Design review of a nanobody against an alphaproteobacterial cupin domain-containing protein

Target, a cupin domain-containing protein from Alphaproteobacteria: MCNTTPPAPDVAAIGTKMLENNRIRVTEWRFKKKGDSTGWHKHEYDYVVVPLFTGILEIETPDKGRISWPVENGIPYTREANTEHDVINGNDFECAFIEVELLEPPQKK

Starting nanobody (VHH): EVQLVESGGGLVQAGESLRLSCAASGSTGNFRFAGWYRQPPGKQREGVAAIFLRGTLRYAESVKGRFAISKANAKNTVYLQMNSLRPEDTAVYYCKVFEGYDEYWGQGTQVTVSS

Predicted structure:
Amino acid sequence: MCNTTPPAPDVAAIGTKMLENNRIRVTEWRFKKKGDSTGWHKHEYDYVVVPLFTGILEIETPDKGRISWPVENGIPYTREANTEHDVINGNDFECAFIEVELLEPPQKK
Amino acid sequence: EVQLVESGGGLVQAGESLRLSCAASGSTGNFRFAGWYRQPPGKQREGVAAIFLRGTLRYAESVKGRFAISKANAKNTVYLQMNSLRPEDTAVYYCKVFEGYDEYWGQGTQVTVSS
Repeated sequence: MCNTTPPAPDVAAIGTKMLENNRIRVTEWRFKKKGDSTGWHKHEYDYVVVPLFTGILEIETPDKGRISWPVENGIPYTREANTEHDVINGNDFECAFIEVELLEPPQKK
Repeated sequence: EVQLVESGGGLVQAGESLRLSCAASGSTGNFRFAGWYRQPPGKQREGVAAIFLRGTLRYAESVKGRFAISKANAKNTVYLQMNSLRPEDTAVYYCKVFEGYDEYWGQGTQVTVSS
């Protein structure tokens, strides 16, 4: 319940698919102004993020509330499948990052 | 387990200086991010200064030119040099680091600036 007020949905980040093959899908997410967000979503795959800016992403999470996640231009990070969040531009400027999803086949047990 | 301990706070007169320290135990000392935040009486916590992995520095407009953040990698310690202190700088000061993907906060140190 700690994250019940999402940002306005009509002020959304712009996703642009840049490439895709059997192994990866690459999307640029661009946030024109402070407060623009991806909207609440859940990731199906593990992924890598490559920021194209130095600044803050505000992350709404299901269990930790709102986290101010600092990123640095060109310094990548990863997230695991089933990450569920809303990613929001916390800066006074337009920002973007590259998201590379790893399209793994289902694990055998 | 990373633990952060702030120190160096206290009561000072306007115009004086203080240096805050944030010692990290249980850490390798290679922070992706380190920052100082403050919570003035009756107000929300606000960012003051930050240092990023590659050394980029960021400051709140209200402290630019007066405060300086730095780190000593060998000592796993982050510093905030606060010069020309003003009564409105009165707050509890917290350090925050990201080691890897994990966020850690200190318990805070009180800074009180009297006129």

The site centres on target Trp69, Pro70 and Val71 in a strand and Glu72 in the following loop, with Thr54, Ile75, Tyr77 and Thr78 nearby. The binder's CDR2 faces the Glu72 side, CDR3 faces the Trp69 side, and CDR1 reaches Pro70. Numbering is sequential along each chain, not by an antibody scheme. All structures and binding effects here come from computation rather than measurement. Each variant is built on and compared with the template, the best binder so far.

Variant 1. The edits are p.Phe33Tyr/p.Arg54Asn. In CDR1, Phe33 rests on target Pro70; in CDR2, Arg54 lies against target Glu72 and Ile75 and hydrogen-bonds to Glu72 and the Asn73 backbone. The predicted classification is affinity-reducing. No reliable bound structure emerges. The shorter Asn may lack the reach of Arg, though the added hydroxyl at 33 could also be responsible.

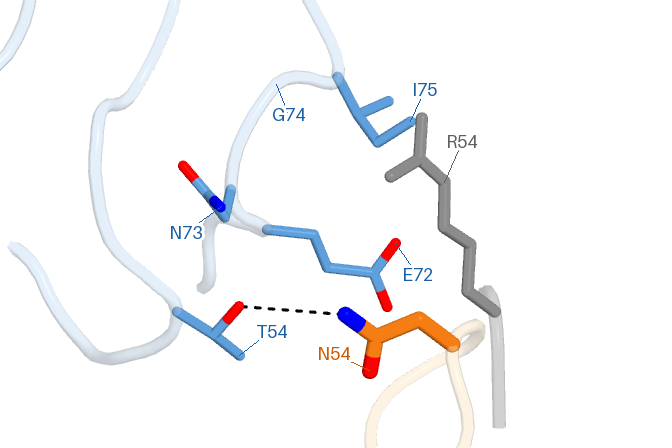
Close-up of p.Arg54Asn, with the old side chain gray, the new one orange, and target Thr54, Glu72, Asn73 and Ile75 blue. In every panel, a dashed line is a polar contact in that particular model; the description keeps to bonds found in a majority of the models.

Variant 2. In p.Leu53Phe/p.Phe98Arg/p.Tyr101Lys, CDR2 Leu53 initially touches target Ile75, while CDR3 Phe98 covers target Trp69 and Pro70. Tyr101 meets target Trp69 and Tyr77 and hydrogen-bonds to Thr78. Following these edits, predicted binding is greatly reduced. The new contacts are uncertain, but two flexible cations probably make poor substitutes for rings on this aromatic surface.

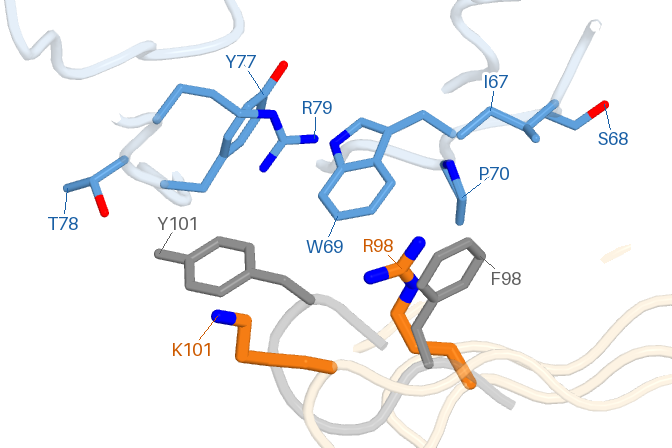
The p.Phe98Arg/p.Tyr101Lys edits beside target Trp69, Pro70, Tyr77 and Thr78.

Variant 3. Here p.Arg32Lys/p.Phe98Ile/p.Gly100Asn is examined. Arg32 in CDR1 hydrogen-bonds to the target Pro76 backbone, Phe98 sits on target Trp69 and Pro70, and Gly100 grazes that same Trp69. Modelled binding is diminished. The binder cannot be placed with confidence; losing the flat ring at 98 is one plausible cause among the three edits.

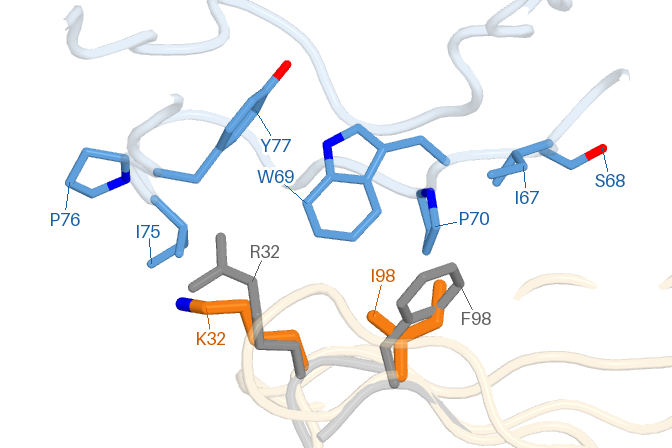
The p.Arg32Lys/p.Phe98Ile edits laid onto the template's pose, near target Trp69, Pro70 and Pro76.

Variant 4. The single edit p.Leu53Arg replaces a residue that packs against target Ile75 and bonds through its backbone to target Glu72. Predicted binding strength seems about level with the template, which is retained. Arg53 keeps the backbone bond but loses the packing. Binder Arg32 gains contact with target Pro70, and binder Phe52 with target Gly55, while bonds to the target's Pro76 backbone and Thr78 side chain disappear. These shifts may offset one another, and the leucine appears dispensable.

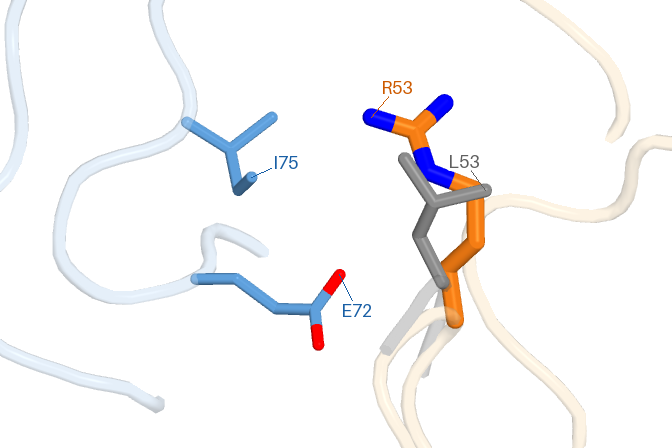
The p.Leu53Arg edit beside target Glu72 and Ile75.

Variant 5. The edits p.Phe33Leu/p.Phe52Leu/p.Thr56His affect Phe33, on target Pro70; Phe52, spread across target Thr54, Pro70, Val71 and Glu72; and Thr56, which brushes target Thr54 and Glu72. With them, the binder is predicted to bind far less tightly. No dependable pose results. Shrinking both rings may leave target Pro70 poorly covered, although His56 could contribute too.

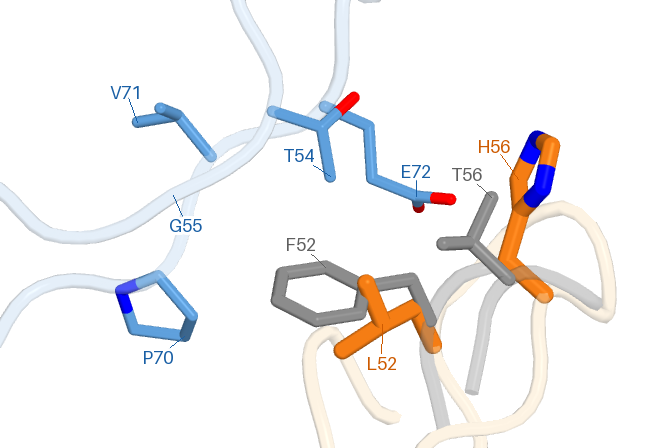
The p.Phe52Leu/p.Thr56His edits with target Thr54, Pro70, Val71 and Glu72.

Variant 6. In p.Phe33Ile/p.Arg58Tyr/p.Phe98Val, both original phenylalanines contact target Pro70, Phe98 also meets target Trp69, and CDR2 Arg58 only just reaches target Thr54. The computed classification is strongly affinity-reducing. The bound arrangement is unresolved, but smaller, beta-branched side chains probably cannot reproduce the broad faces of the rings.

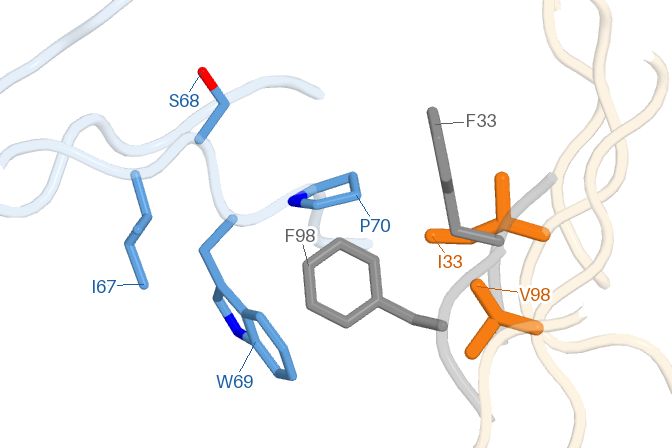
The p.Phe33Ile/p.Phe98Val edits near target Ile67, Ser68, Trp69 and Pro70.

Variant 7. The set p.Phe52Leu/p.Arg54Asn/p.Phe98Ile changes two CDR2 residues lying against target Glu72 and the CDR3 ring on target Trp69 and Pro70. Following these edits, expected binding drops sharply, with no trustworthy pose. Each edit has appeared in an earlier unfavorable combination, never alone. Together they plausibly loosen both sides of the interface.

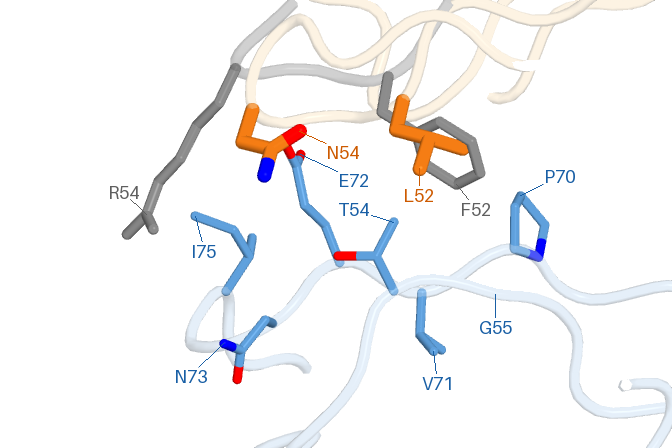
The p.Phe52Leu/p.Arg54Asn edits laid onto the template's pose, with target Thr54, Pro70, Glu72 and Ile75.

Variant 8. Here p.Phe52Trp/p.Leu53Arg/p.Thr56Gln is examined, all within CDR2. Phe52 spans target Thr54 and Pro70 through Glu72, Leu53 leans on target Ile75, and Thr56 makes only glancing contact. Predicted binding is enhanced, and this becomes the template. Trp52 packs against target Thr54, Gly55, Ile56 and Glu72 and hydrogen-bonds to the Val71 backbone. Gln56 touches and bonds to target Thr54, Arg53 hardly engages, and Arg32 loses its bond to target Pro76. The indole, with a donor that Phe lacks, is a likely contributor, though it is not isolated.

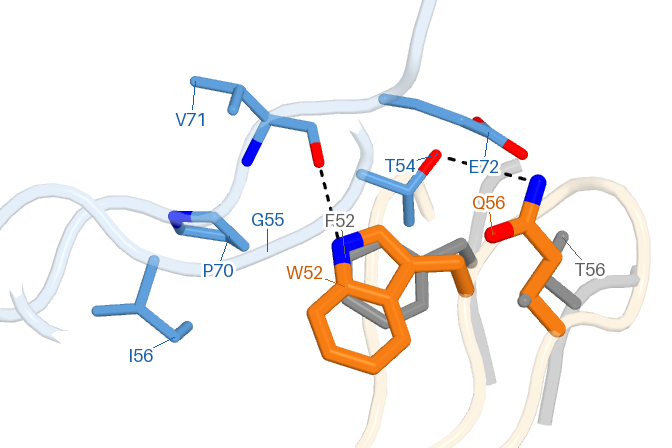
The p.Phe52Trp/p.Thr56Gln edits with target Thr54, Gly55, Ile56, Val71 and Glu72.

Variant 9. The pair p.Arg32Thr/p.Trp52Phe replaces Arg32, now against target Trp69, and the indole bonded to target Val71. Computed binding strength seems far lower than for the template, and no clear pose is found. Phe cannot donate the indole's hydrogen bond, but it supports a pose in the starting design, so the shorter residue at 32 or the altered CDR2 neighbours may also matter.

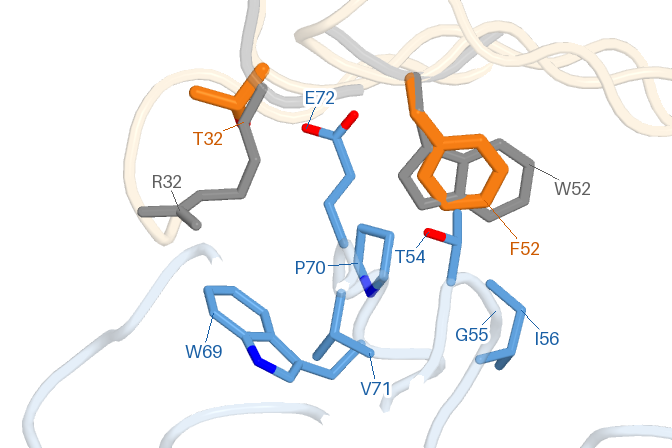
The p.Arg32Thr/p.Trp52Phe edits with target Thr54, Trp69, Pro70 and Val71.

Variant 10. The edit p.Tyr101Val replaces a residue that lies against target Trp69, Tyr77 and Arg79 and bonds to the Thr78 backbone. With it, the modelled binder appears to bind much less tightly and has no settled placement. This single edit points directly to Tyr101: Val is hydrophobic, but probably too short to span the patch, and it has no hydroxyl.

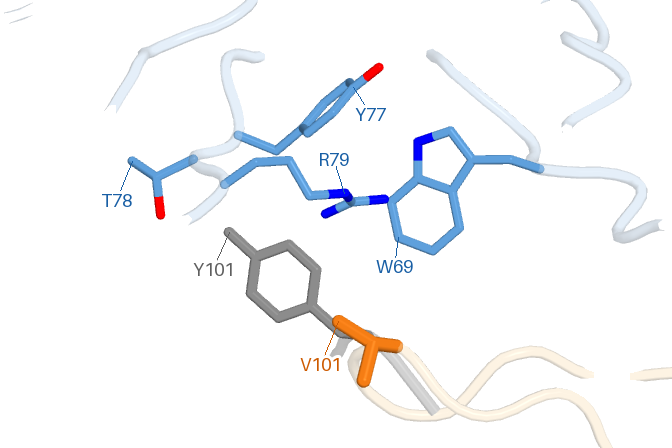
The p.Tyr101Val edit beside target Trp69, Tyr77, Thr78 and Arg79.

Variant 11. The edit p.Phe98Trp enlarges the ring on target Trp69 and Pro70. The predicted classification is affinity-enhancing, and the edit is carried forward. Trp98 keeps both contacts and adds a hydrogen bond to the target Ser68 backbone. The broader indole probably covers this nonpolar stretch better; how much the bond adds is unclear.

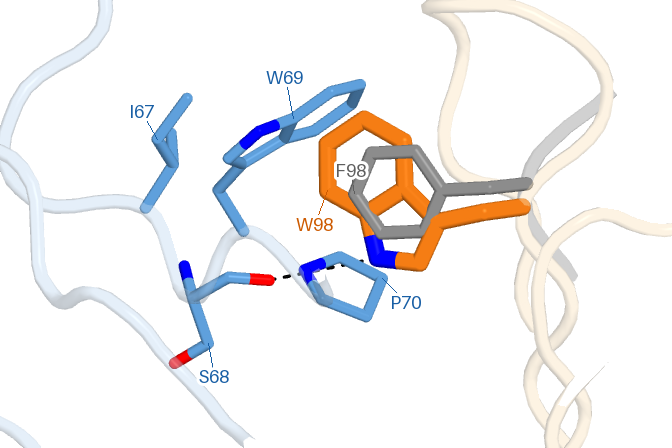
The p.Phe98Trp edit beside target Ile67, Ser68, Trp69 and Pro70.

Variant 12. In p.Gln56Thr/p.Lys96Leu, the outgoing Gln56 touches and bonds to target Thr54, and CDR3 Lys96 skims target Ser68. Following these edits, predicted binding is enhanced, and both enter the template. Thr56 packs against target Thr54 without the bond, while Leu96 has no consistent target contact. The contacts do not explain the gain; an effect of Leu96 on CDR3 shape is only a possibility.

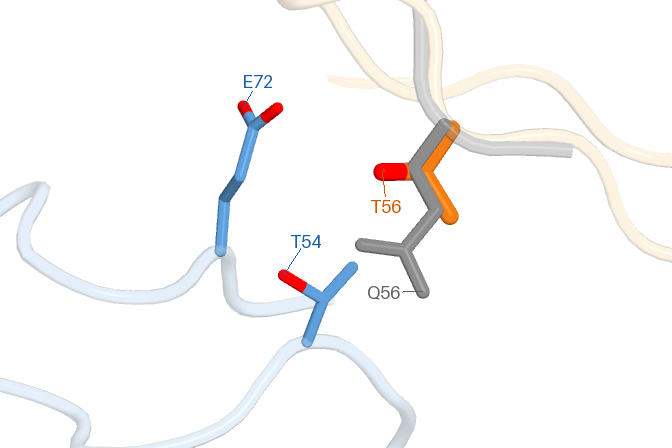
The p.Gln56Thr edit near target Thr54 and Glu72.

Variant 13. Here p.Trp98Tyr is examined. In this template, Trp98 covers target Trp69 and Pro70 without the Ser68 bond. Computed binding is diminished by the edit. Yet Tyr98 keeps the packing and bonds to the target Ser68 backbone, while binder Arg32 gains a bond to the target Pro70 backbone and binder Trp52 gains contact with that proline. The indole's size or fit may therefore matter more than added hydrogen bonds.

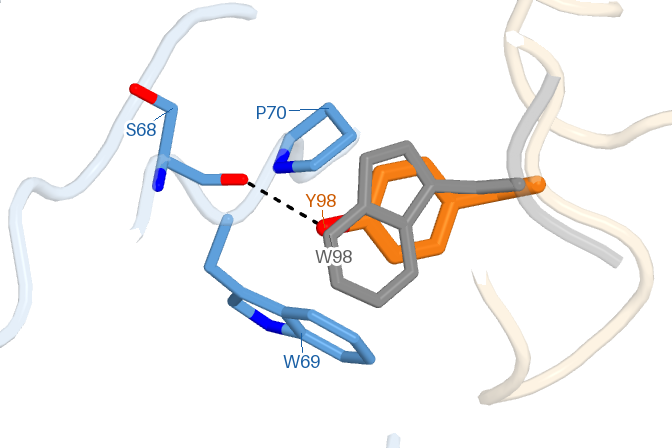
The p.Trp98Tyr edit beside target Ser68, Trp69 and Pro70.

Variant 14. The edits p.Phe33Val/p.Arg54Gln/p.Thr56Asp alter the binder's contacts with target Pro70, the Glu72 loop and Thr54, respectively. Predicted binding strength seems far below the template's, and the new contacts cannot be assigned. Removing a positive charge and adding a negative one near target Glu72 may be unfavorable, as may losing the ring at 33.

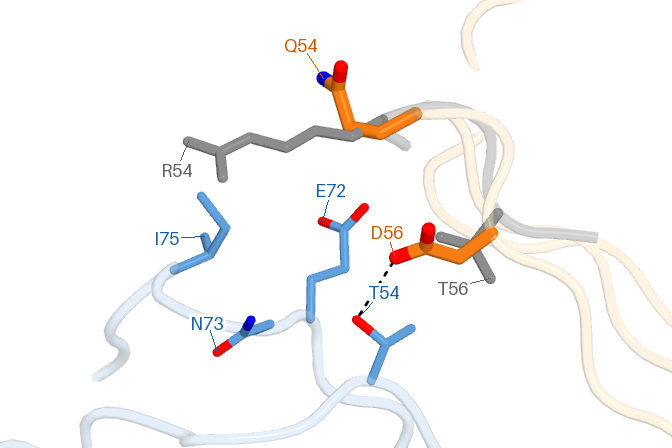
The p.Arg54Gln/p.Thr56Asp edits with target Thr54, Glu72, Asn73 and Ile75.

Variant 15. In p.Phe33Trp/p.Gly55His/p.Thr56Val, Phe33 starts on target Pro70, binder Gly55 grazes target Glu72, and Thr56 rests on target Thr54. With these edits, the binder is expected to bind far less tightly. No convincing complex forms in the model. Extra bulk at 33 or 55 could crowd the interface, or CDR2 may need glycine's backbone freedom.

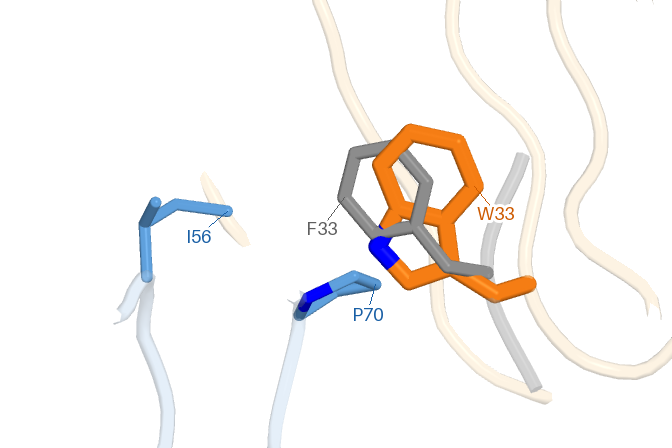
The p.Phe33Trp edit laid onto the template's pose, near target Ile56 and Pro70.

Variant 16. The pair p.Thr56Ile/p.Tyr101Phe changes Thr56, against target Thr54, and Tyr101, which meets target Trp69 and Tyr77 and bonds to both backbone and side chain of Thr78. The predicted classification is strongly affinity-reducing. Both new residues keep the packing partners, but the bonds to target Thr78 vanish. The missing tyrosine hydroxyl is the likeliest cause, although binder Ile56 cannot be excluded.

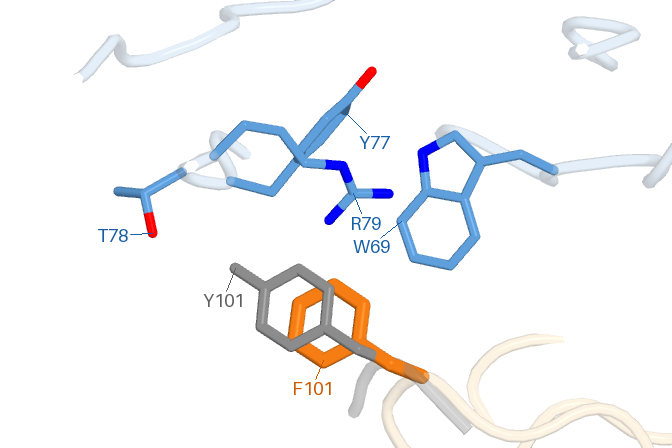
The p.Tyr101Phe edit beside target Trp69, Tyr77, Thr78 and Arg79.

Variant 17. The edit p.Arg58Lys replaces a residue now in faint contact with target Asn91 and Phe93. Following it, predicted binding is essentially unaltered, and the template stays. Lys58 makes no lasting target contact, suggesting that this peripheral touch contributes little, at least when the charge is kept.

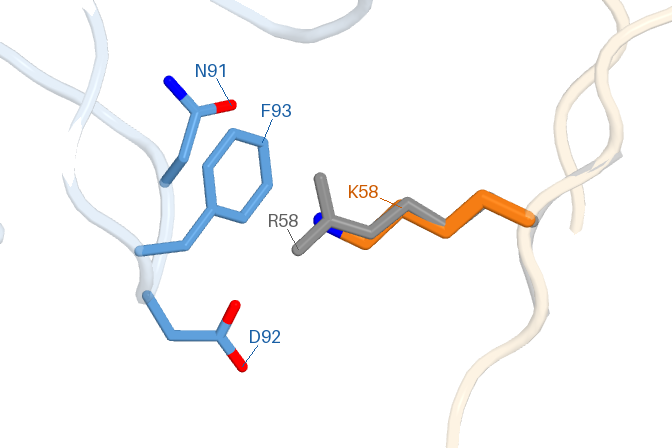
The p.Arg58Lys edit near target Asn91, Asp92 and Phe93.

The best design overall is variant 12, which differs from the start by p.Phe52Trp/p.Leu53Arg/p.Lys96Leu/p.Phe98Trp. It is predicted to bind far better than the starting nanobody, with moderate confidence in the modelled interface.

Final sequence: EVQLVESGGGLVQAGESLRLSCAASGSTGNFRFAGWYRQPPGKQREGVAAIWRRGTLRYAESVKGRFAISKANAKNTVYLQMNSLRPEDTAVYYCLVWEGYDEYWGQGTQVTVSS

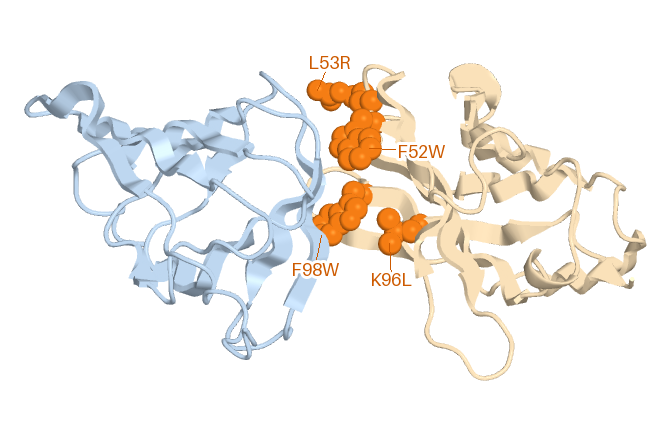
The whole final complex, with the target pale blue, the binder pale orange, and side chains that differ from the start as orange spheres.

The predictions favor broad aromatic side chains over this site, supported by hydrogen bonds to exposed target backbone. The clearest evidence is in CDR3. Position 98 prefers Trp to Phe or Tyr over target Trp69 and Pro70. Position 101 favors Tyr, with its ring against target Trp69 and Tyr77 and its hydroxyl probably securing Thr78.

Support for the other contact positions comes from combined edits. It favors Trp52 bonded to the target Val71 backbone, Arg54 along the target Glu72 loop, Thr56 on target Thr54, Phe33 on target Pro70, and Arg32 over target Trp69 and Pro70. Binder position 53 accepts Leu or Arg, and 58 accepts Arg or Lys; Leu96 is retained without an evident interface role. The predictions argue against trading the interface rings for aliphatic or charged residues and, less certainly, against removing the Tyr101 hydroxyl, shortening Arg32 or Arg54, enlarging binder positions 33 and 55, or placing an acid near target Glu72.